# Fitting a helical minibinder to an HD domain-containing protein

A tryptophan just after two arginines is the landmark of this site on an HD domain-containing protein from Chloroflexota. Facing it is a 75-residue minibinder with three helices. Every structure and outcome here is computed, and none comes from measurement.

Target sequence: MSVSAVQRVRQGLGELLAFARPVQMSLAAEYLTPPQQALFARLRRAEQLHSLNVLRALLAQGDTPRALAVAALLHDAGKICYPLTTGEKTLAVLARVFLPALARRWMDGDPRRRWQRPFVVYAHHPAWSAELLAAAGADETAIWLAAHHADDAARWTGHRHHDLLRRLQAADDAN

Starting binder: QPLLPEEATLATLREMKRAFGSDDELDDFEDAMEDLHDAAGEDLEDADGDEREEIEEFRRAMREMMRQFRRVRNE

Modelled complex:
């Protein structure tokens, strides 16, 4: 087992253990409109805590435009489309380690089929998040950041939102 | 594709076991593998040849991961 595979498992398990901490809804409400707060409330508690930690990391680092804060809070909103159990999230992460070619194929599957769902959600929730943010009236920058938050940032070198994407990804990876 | 070598897979599962905070979390992960294996089996009745093979590959992967995880849990 490579060291990076163990590190990916540790990161996924850390997210599973975060659910016992309180959710500070008042912090989210400082940045989100009422429709966006409604989206945030539909996330599972562990995802709410993760998103708030991403926002806190950005705020601690410096000036945080509203669009970046909104993206930090709602980049995972697409996960409400097909909620996963904690074990299913873990399995999607581990299958990318143990069975990368097959897991990649299953990411193009049908989320209505339960056995494919964890892989489809893993792969497609950024696009679904962007759609939900657009429907909730979010700024174009927040929509773009959510849509691309899982991309290799090198694809976007030179893009006007590249610096914000890098900030979001760094904060997301740390939490 | 074939699973990772057994030694590497067991090492990852031992690290996972150490990182879980409770038997409930270990149970949730094992239950997810069982549930998805069974859900995939339900789709076999309507699957064609290519889809059947993909479902059987998934089911084999879940059975092997479950077998190795149970070995780690029983250590």

All mutations are in the binder. Each mutant is made from, and compared with, the working design, meaning the best design so far.

## 1. Met62Phe

Q: Met62 in helix 3 rests against target Leu91. How would binding shift if the binder took on Met62Phe?

A: It would likely weaken sharply, so methionine stays. No reliable bound arrangement emerges. A rigid ring may not fit where a flexible chain does.

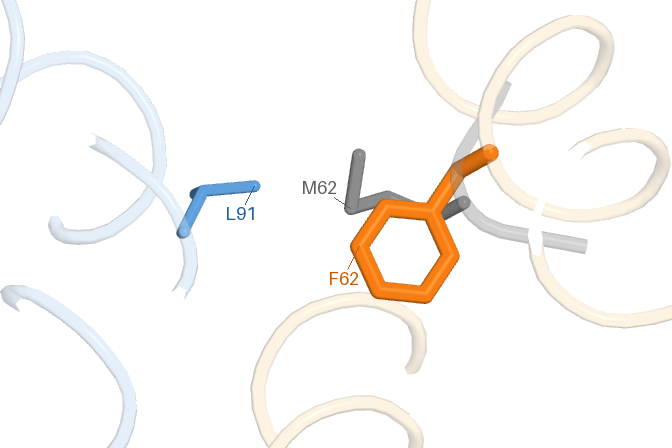
Met62Phe beside target Leu91, with the old side chain gray, the new one orange and the target's residues blue. Each close-up shows one of several predicted models, with close polar atoms joined by dashes; some don't hold up in repeat predictions, and the text doesn't count them.

## 2. Leu3Phe

Q: Leu3, in the opening loop, touches target Leu99. Leu3Phe: keep or toss, binding-wise?

A: Either. Predicted binding is about the same, and leucine stays. The ring only grazes target Phe98, while binder Met16 gains contact with target Thr90. The Leu99 contact seems dispensable.

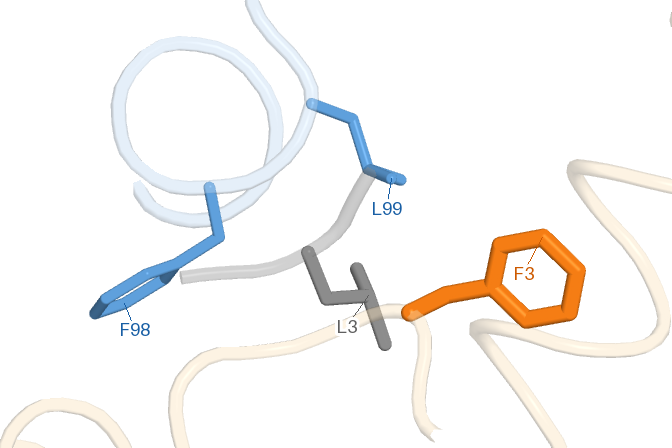
Leu3Phe with target Phe98 and Leu99.

## 3. Thr12Tyr

Q: Thr12 in helix 1 lies against target Met1 and Phe98. Is the Thr12Tyr mutant a stronger binder than the working design?

A: No, it is predicted to be far weaker and is dropped. Its placement is uncertain, perhaps because tyrosine is too large for the space threonine fills.

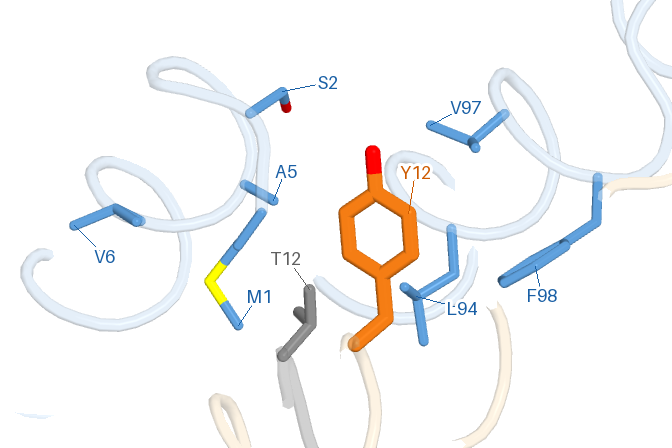
Thr12Tyr among target residues including Met1, Leu94 and Phe98.

## 4. Glu51Asp

Q: Glu51 in helix 3 forms a salt bridge with target Arg113. Does Glu51Asp weaken binding?

A: No, it is predicted to strengthen it, and Asp51 joins the working design. The salt bridge persists, so the contacts alone do not explain the gain. A shorter acid may give up less freedom on pairing.

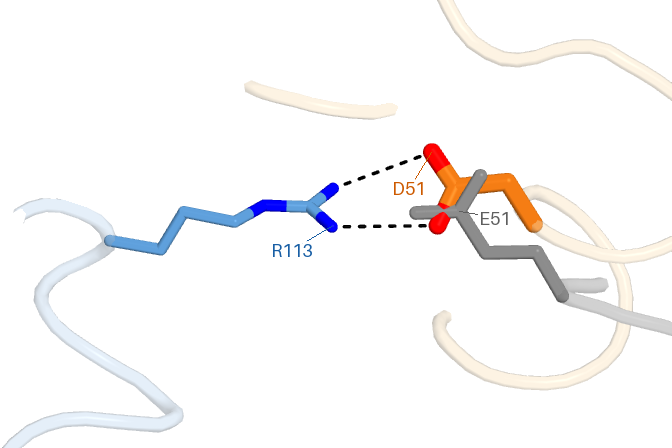
Glu51Asp with target Arg113.

## 5. Ala39Gln

Q: Ala39 in helix 2 brushes target Arg114 and Trp115. How would binding shift with Ala39Gln?

A: It would probably weaken greatly, so alanine stays. The complex cannot be modelled with confidence. Glutamine may need more room than these bulky neighbours leave.

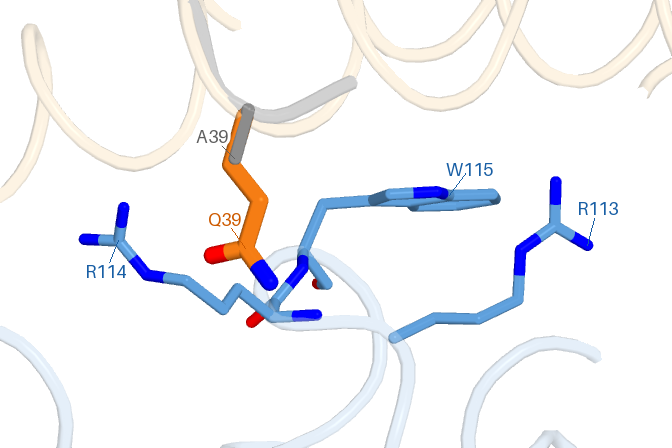
Ala39Gln laid onto the earlier design's pose, with target Arg113, Arg114 and Trp115.

## 6. Phe58Leu

Q: Phe58 in helix 3 nestles among target Trp106, Trp115 and Phe119. Phe58Leu: keep or toss?

A: Toss; predicted binding is far worse. Leucine touches target Leu91 and Trp106 but loses the other two rings. The binder shifts, and its Ala32 leaves target Gly87 and Glu88. This aromatic cluster probably needs a flat, nonpolar ring to fill it.

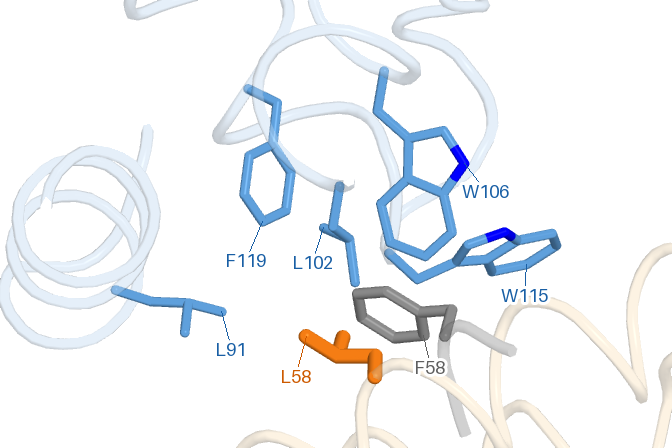
Phe58Leu with target Leu91, Leu102, Trp106, Trp115 and Phe119.

## 7. Leu36Arg and Met65Leu

Q: Leu36 in helix 2 contacts target Arg114, Trp115 and Pro118, while Met65 in helix 3 skims target Leu91. Do Leu36Arg and Met65Leu make a stronger binder?

A: No, a weaker one is predicted, and neither is kept. Arg36 pairs with target Glu88 and touches target Leu91, Trp115 and Pro118, but brings positive charge near target Arg114. Leu65 makes only faint contacts. Elsewhere, binder Glu42 gains a salt bridge to target Arg114, while binder Glu54 loses its polar links to target Arg105 and Trp106. Repulsion may contribute, though neither mutation is tested alone.

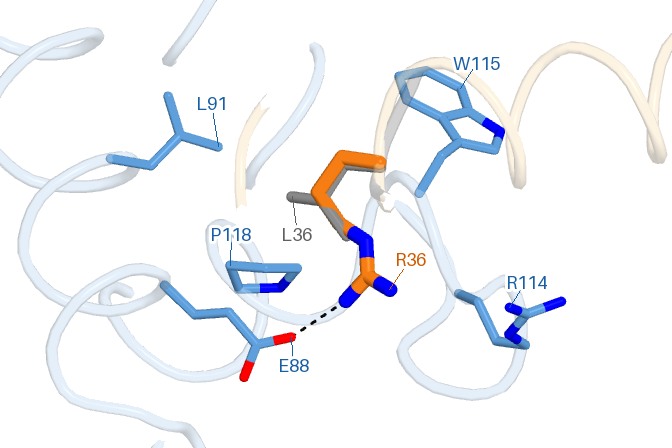
Leu36Arg near target Glu88, Arg114 and Trp115, with the old binder laid onto the new pose.

## 8. Thr12Tyr

Q: Thr12, which began against target Met1 and Phe98, now belongs to a binder carrying Asp51. Does Thr12Tyr weaken binding here?

A: Yes, severely, according to the prediction, and threonine stays. Again no trustworthy complex appears. A change in helix 3 would be unlikely to relieve crowding at helix 1.

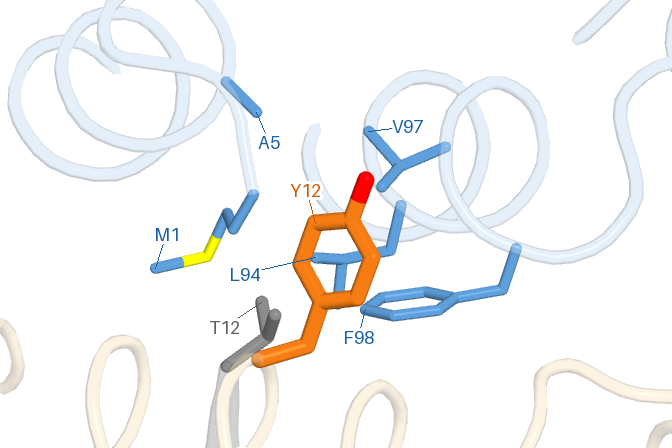
Thr12Tyr laid onto the earlier design's pose, near target Met1, Val97 and Phe98.

## 9. Ala40Asp

Q: Ala40 in helix 2 sits against target Trp115. How would binding respond to Ala40Asp?

A: It would likely fall steeply, so the mutation is discarded. The binder finds no convincing position. Aspartate adds both size and charge where a methyl group met the ring, and either could be costly.

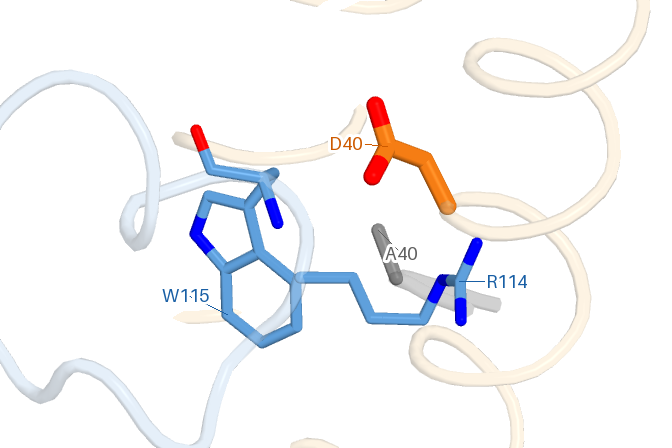
Ala40Asp with target Arg114 and Trp115.

## 10. Phe29Tyr and Asp35Pro

Q: In helix 2, Phe29 covers target Thr90, Leu91 and Leu94, and Asp35 just reaches target Arg114. Phe29Tyr with Asp35Pro: keep or toss?

A: Toss; computed binding worsens greatly, leaving no dependable structure. Tyrosine may bury an unpaired hydroxyl, and proline in mid-helix disrupts backbone hydrogen bonding. Either or both could be responsible.

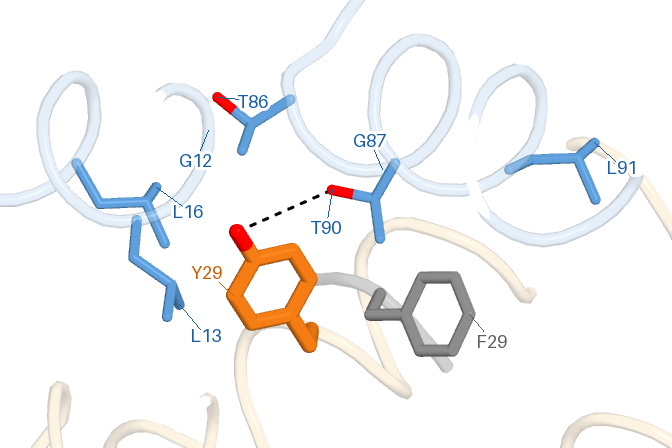
Phe29Tyr among target residues including Leu13, Thr90 and Leu91.

## 11. Ala8Pro

Q: Ala8, near the start of helix 1, has no consistent target contact in the working design. Is the Ala8Pro mutant a stronger binder?

A: Yes, it is predicted to be stronger, and Pro8 is carried forward. Proline meets target Phe98, and binder Met16 reaches target Thr90, although some contacts fade, including binder Thr9 with target Phe98. A helix's first turn tolerates proline well, so the ring may add nonpolar contact while steadying the backbone.

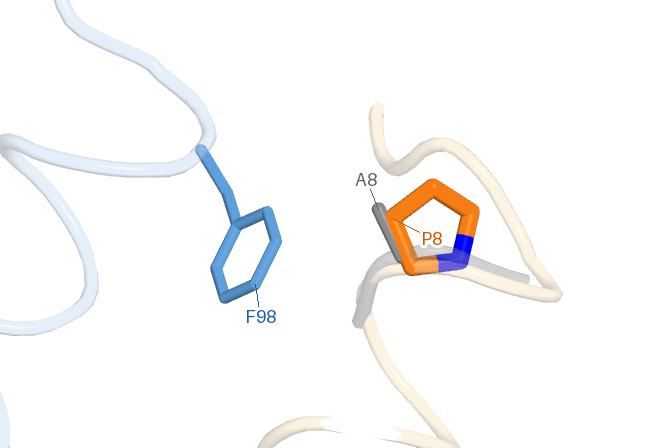
Ala8Pro with target Phe98.

## 12. Thr9Val and Glu25Phe

Q: Thr9 in helix 1 now only grazes target Phe98, and Glu25 in helix 2 has no steady partner. Does combining Thr9Val and Glu25Phe weaken binding?

A: No, modelled binding strengthens, and both enter the working design. Val9 presses on target Phe98, and Phe25 on target Leu13 and Thr86. Binder Phe20 also gains target Val9 and Arg10. Broader nonpolar contact probably helps, but the credit belongs to the pair.

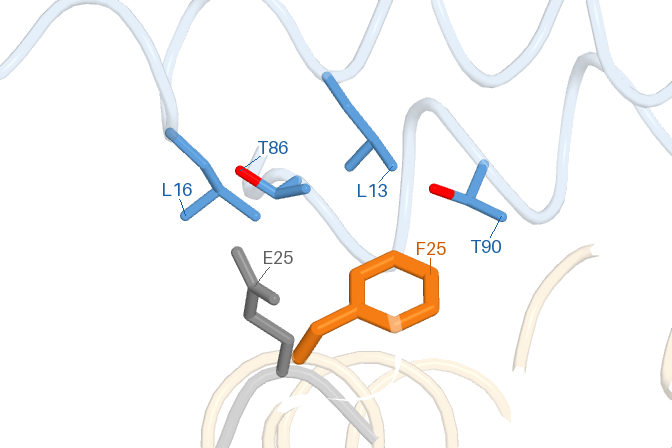
Glu25Phe with target Leu13, Leu16, Thr86 and Thr90, the old binder laid onto the new pose.

## 13. Pro5Asp and Ala19Lys

Q: Pro5 in the opening loop leans on target Phe98, and Ala19 in helix 1 brushes target Arg10. How would binding shift with Pro5Asp and Ala19Lys?

A: It would probably not shift much, and neither is adopted. Asp5 has no lasting contact, Lys19 skims target Val6, and binder Met65 loses target Leu94. Both positions seem tolerant, unless opposing effects cancel.

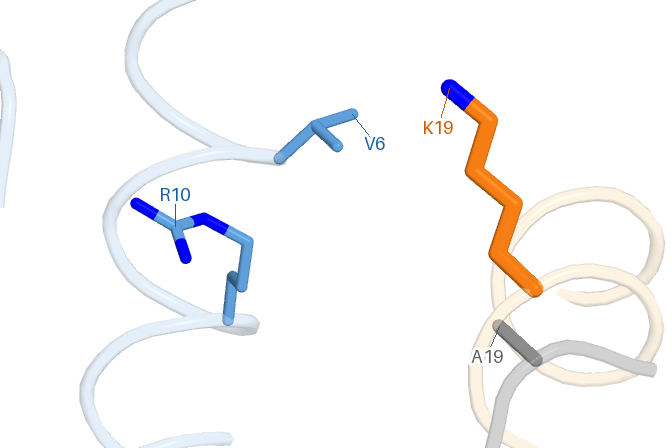
Ala19Lys with target Val6 and Arg10.

## 14. Ala40Ile

Q: Ala40 in helix 2 still rests on target Trp115. Ala40Ile: keep or toss?

A: Toss; binding is expected to be much worse. Isoleucine keeps that contact, and binder Glu54 regains polar links to target Arg105 and Trp106. However, binder Met16 loses target Leu94, and binder Phe20 loses target Val9 and Arg10. Since charged and nonpolar replacements both fare badly, size is the likely shared problem.

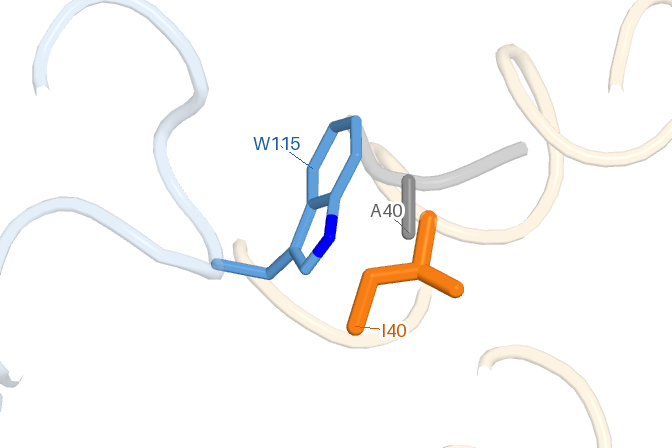
Ala40Ile with target Trp115.

## 15. Phe25Leu

Q: Phe25 in helix 2 lies on target Leu13 and Thr86. Is the Phe25Leu mutant a stronger binder than the working design?

A: No, it is predicted to be roughly equivalent, and phenylalanine stays. Leucine has no steady partner, and binder Phe20 loses target Val9 and Arg10. These contacts apparently add little, so mutant 12 may owe more to binder Val9 or to removing the glutamate.

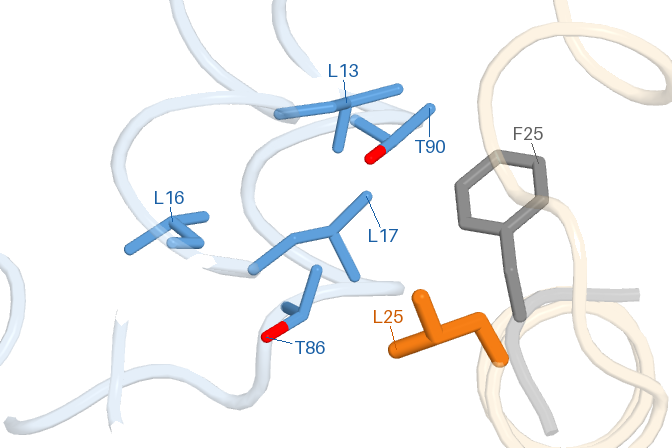
Phe25Leu with target Leu13, Leu16, Leu17, Thr86 and Thr90.

## 16. Phe58Tyr and Met65Glu

Q: In helix 3, Phe58 meets target Trp106, Trp115 and Phe119, and Met65 touches target Leu94. Do Phe58Tyr and Met65Glu weaken binding?

A: Yes, the predicted loss is large, and both are dropped. No credible bound structure results. Each puts a polar group against a nonpolar surface, probably at a cost in shedding water, but their effects cannot be separated.

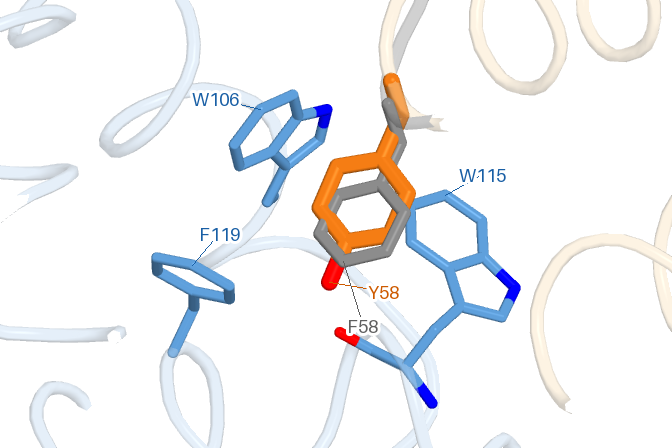
Phe58Tyr laid onto the earlier design's pose, with target Trp106, Trp115 and Phe119.

## What this target wants

The best design is mutant 12, carrying Ala8Pro, Thr9Val, Glu25Phe and Glu51Asp. It is predicted to bind far better than the start, with a confidently modelled interface.

Final binder: QPLLPEEPVLATLREMKRAFGSDDFLDDFEDAMEDLHDAAGEDLEDADGDDREEIEEFRRAMREMMRQFRRVRNE

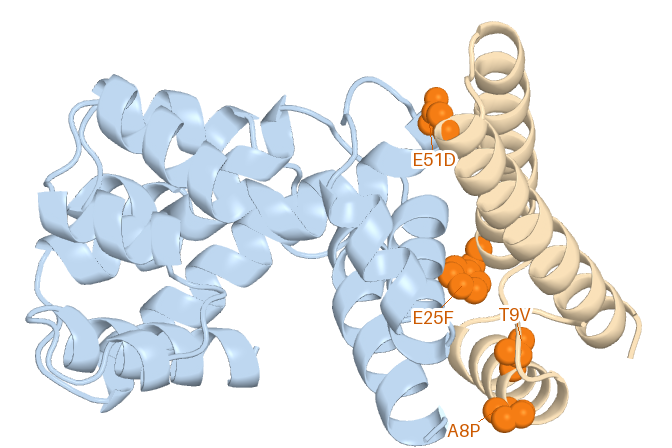
The final complex, with the target pale blue, the binder pale orange and side chains that differ from the start as orange spheres.

The predictions favor a closely fitted nonpolar core: binder Phe58 among target Trp106, Trp115 and Phe119, small alanines at binder positions 39 and 40, and flexible binder Met62 on target Leu91. Binder Phe29 and Leu36 extend this core, though neither is changed alone.

Around it, they favor a short acid at binder position 51 for target Arg113, and compact side chains at binder positions 8, 9 and 12 near target Phe98. Binder positions 3, 5, 19 and 25 appear more forgiving.

They disfavor extra bulk at binder positions 12, 39, 40 and 62, and losing the ring at 58. Less certainly, they argue against polar groups in the core, positive charge beside target Arg114, and proline in mid-helix.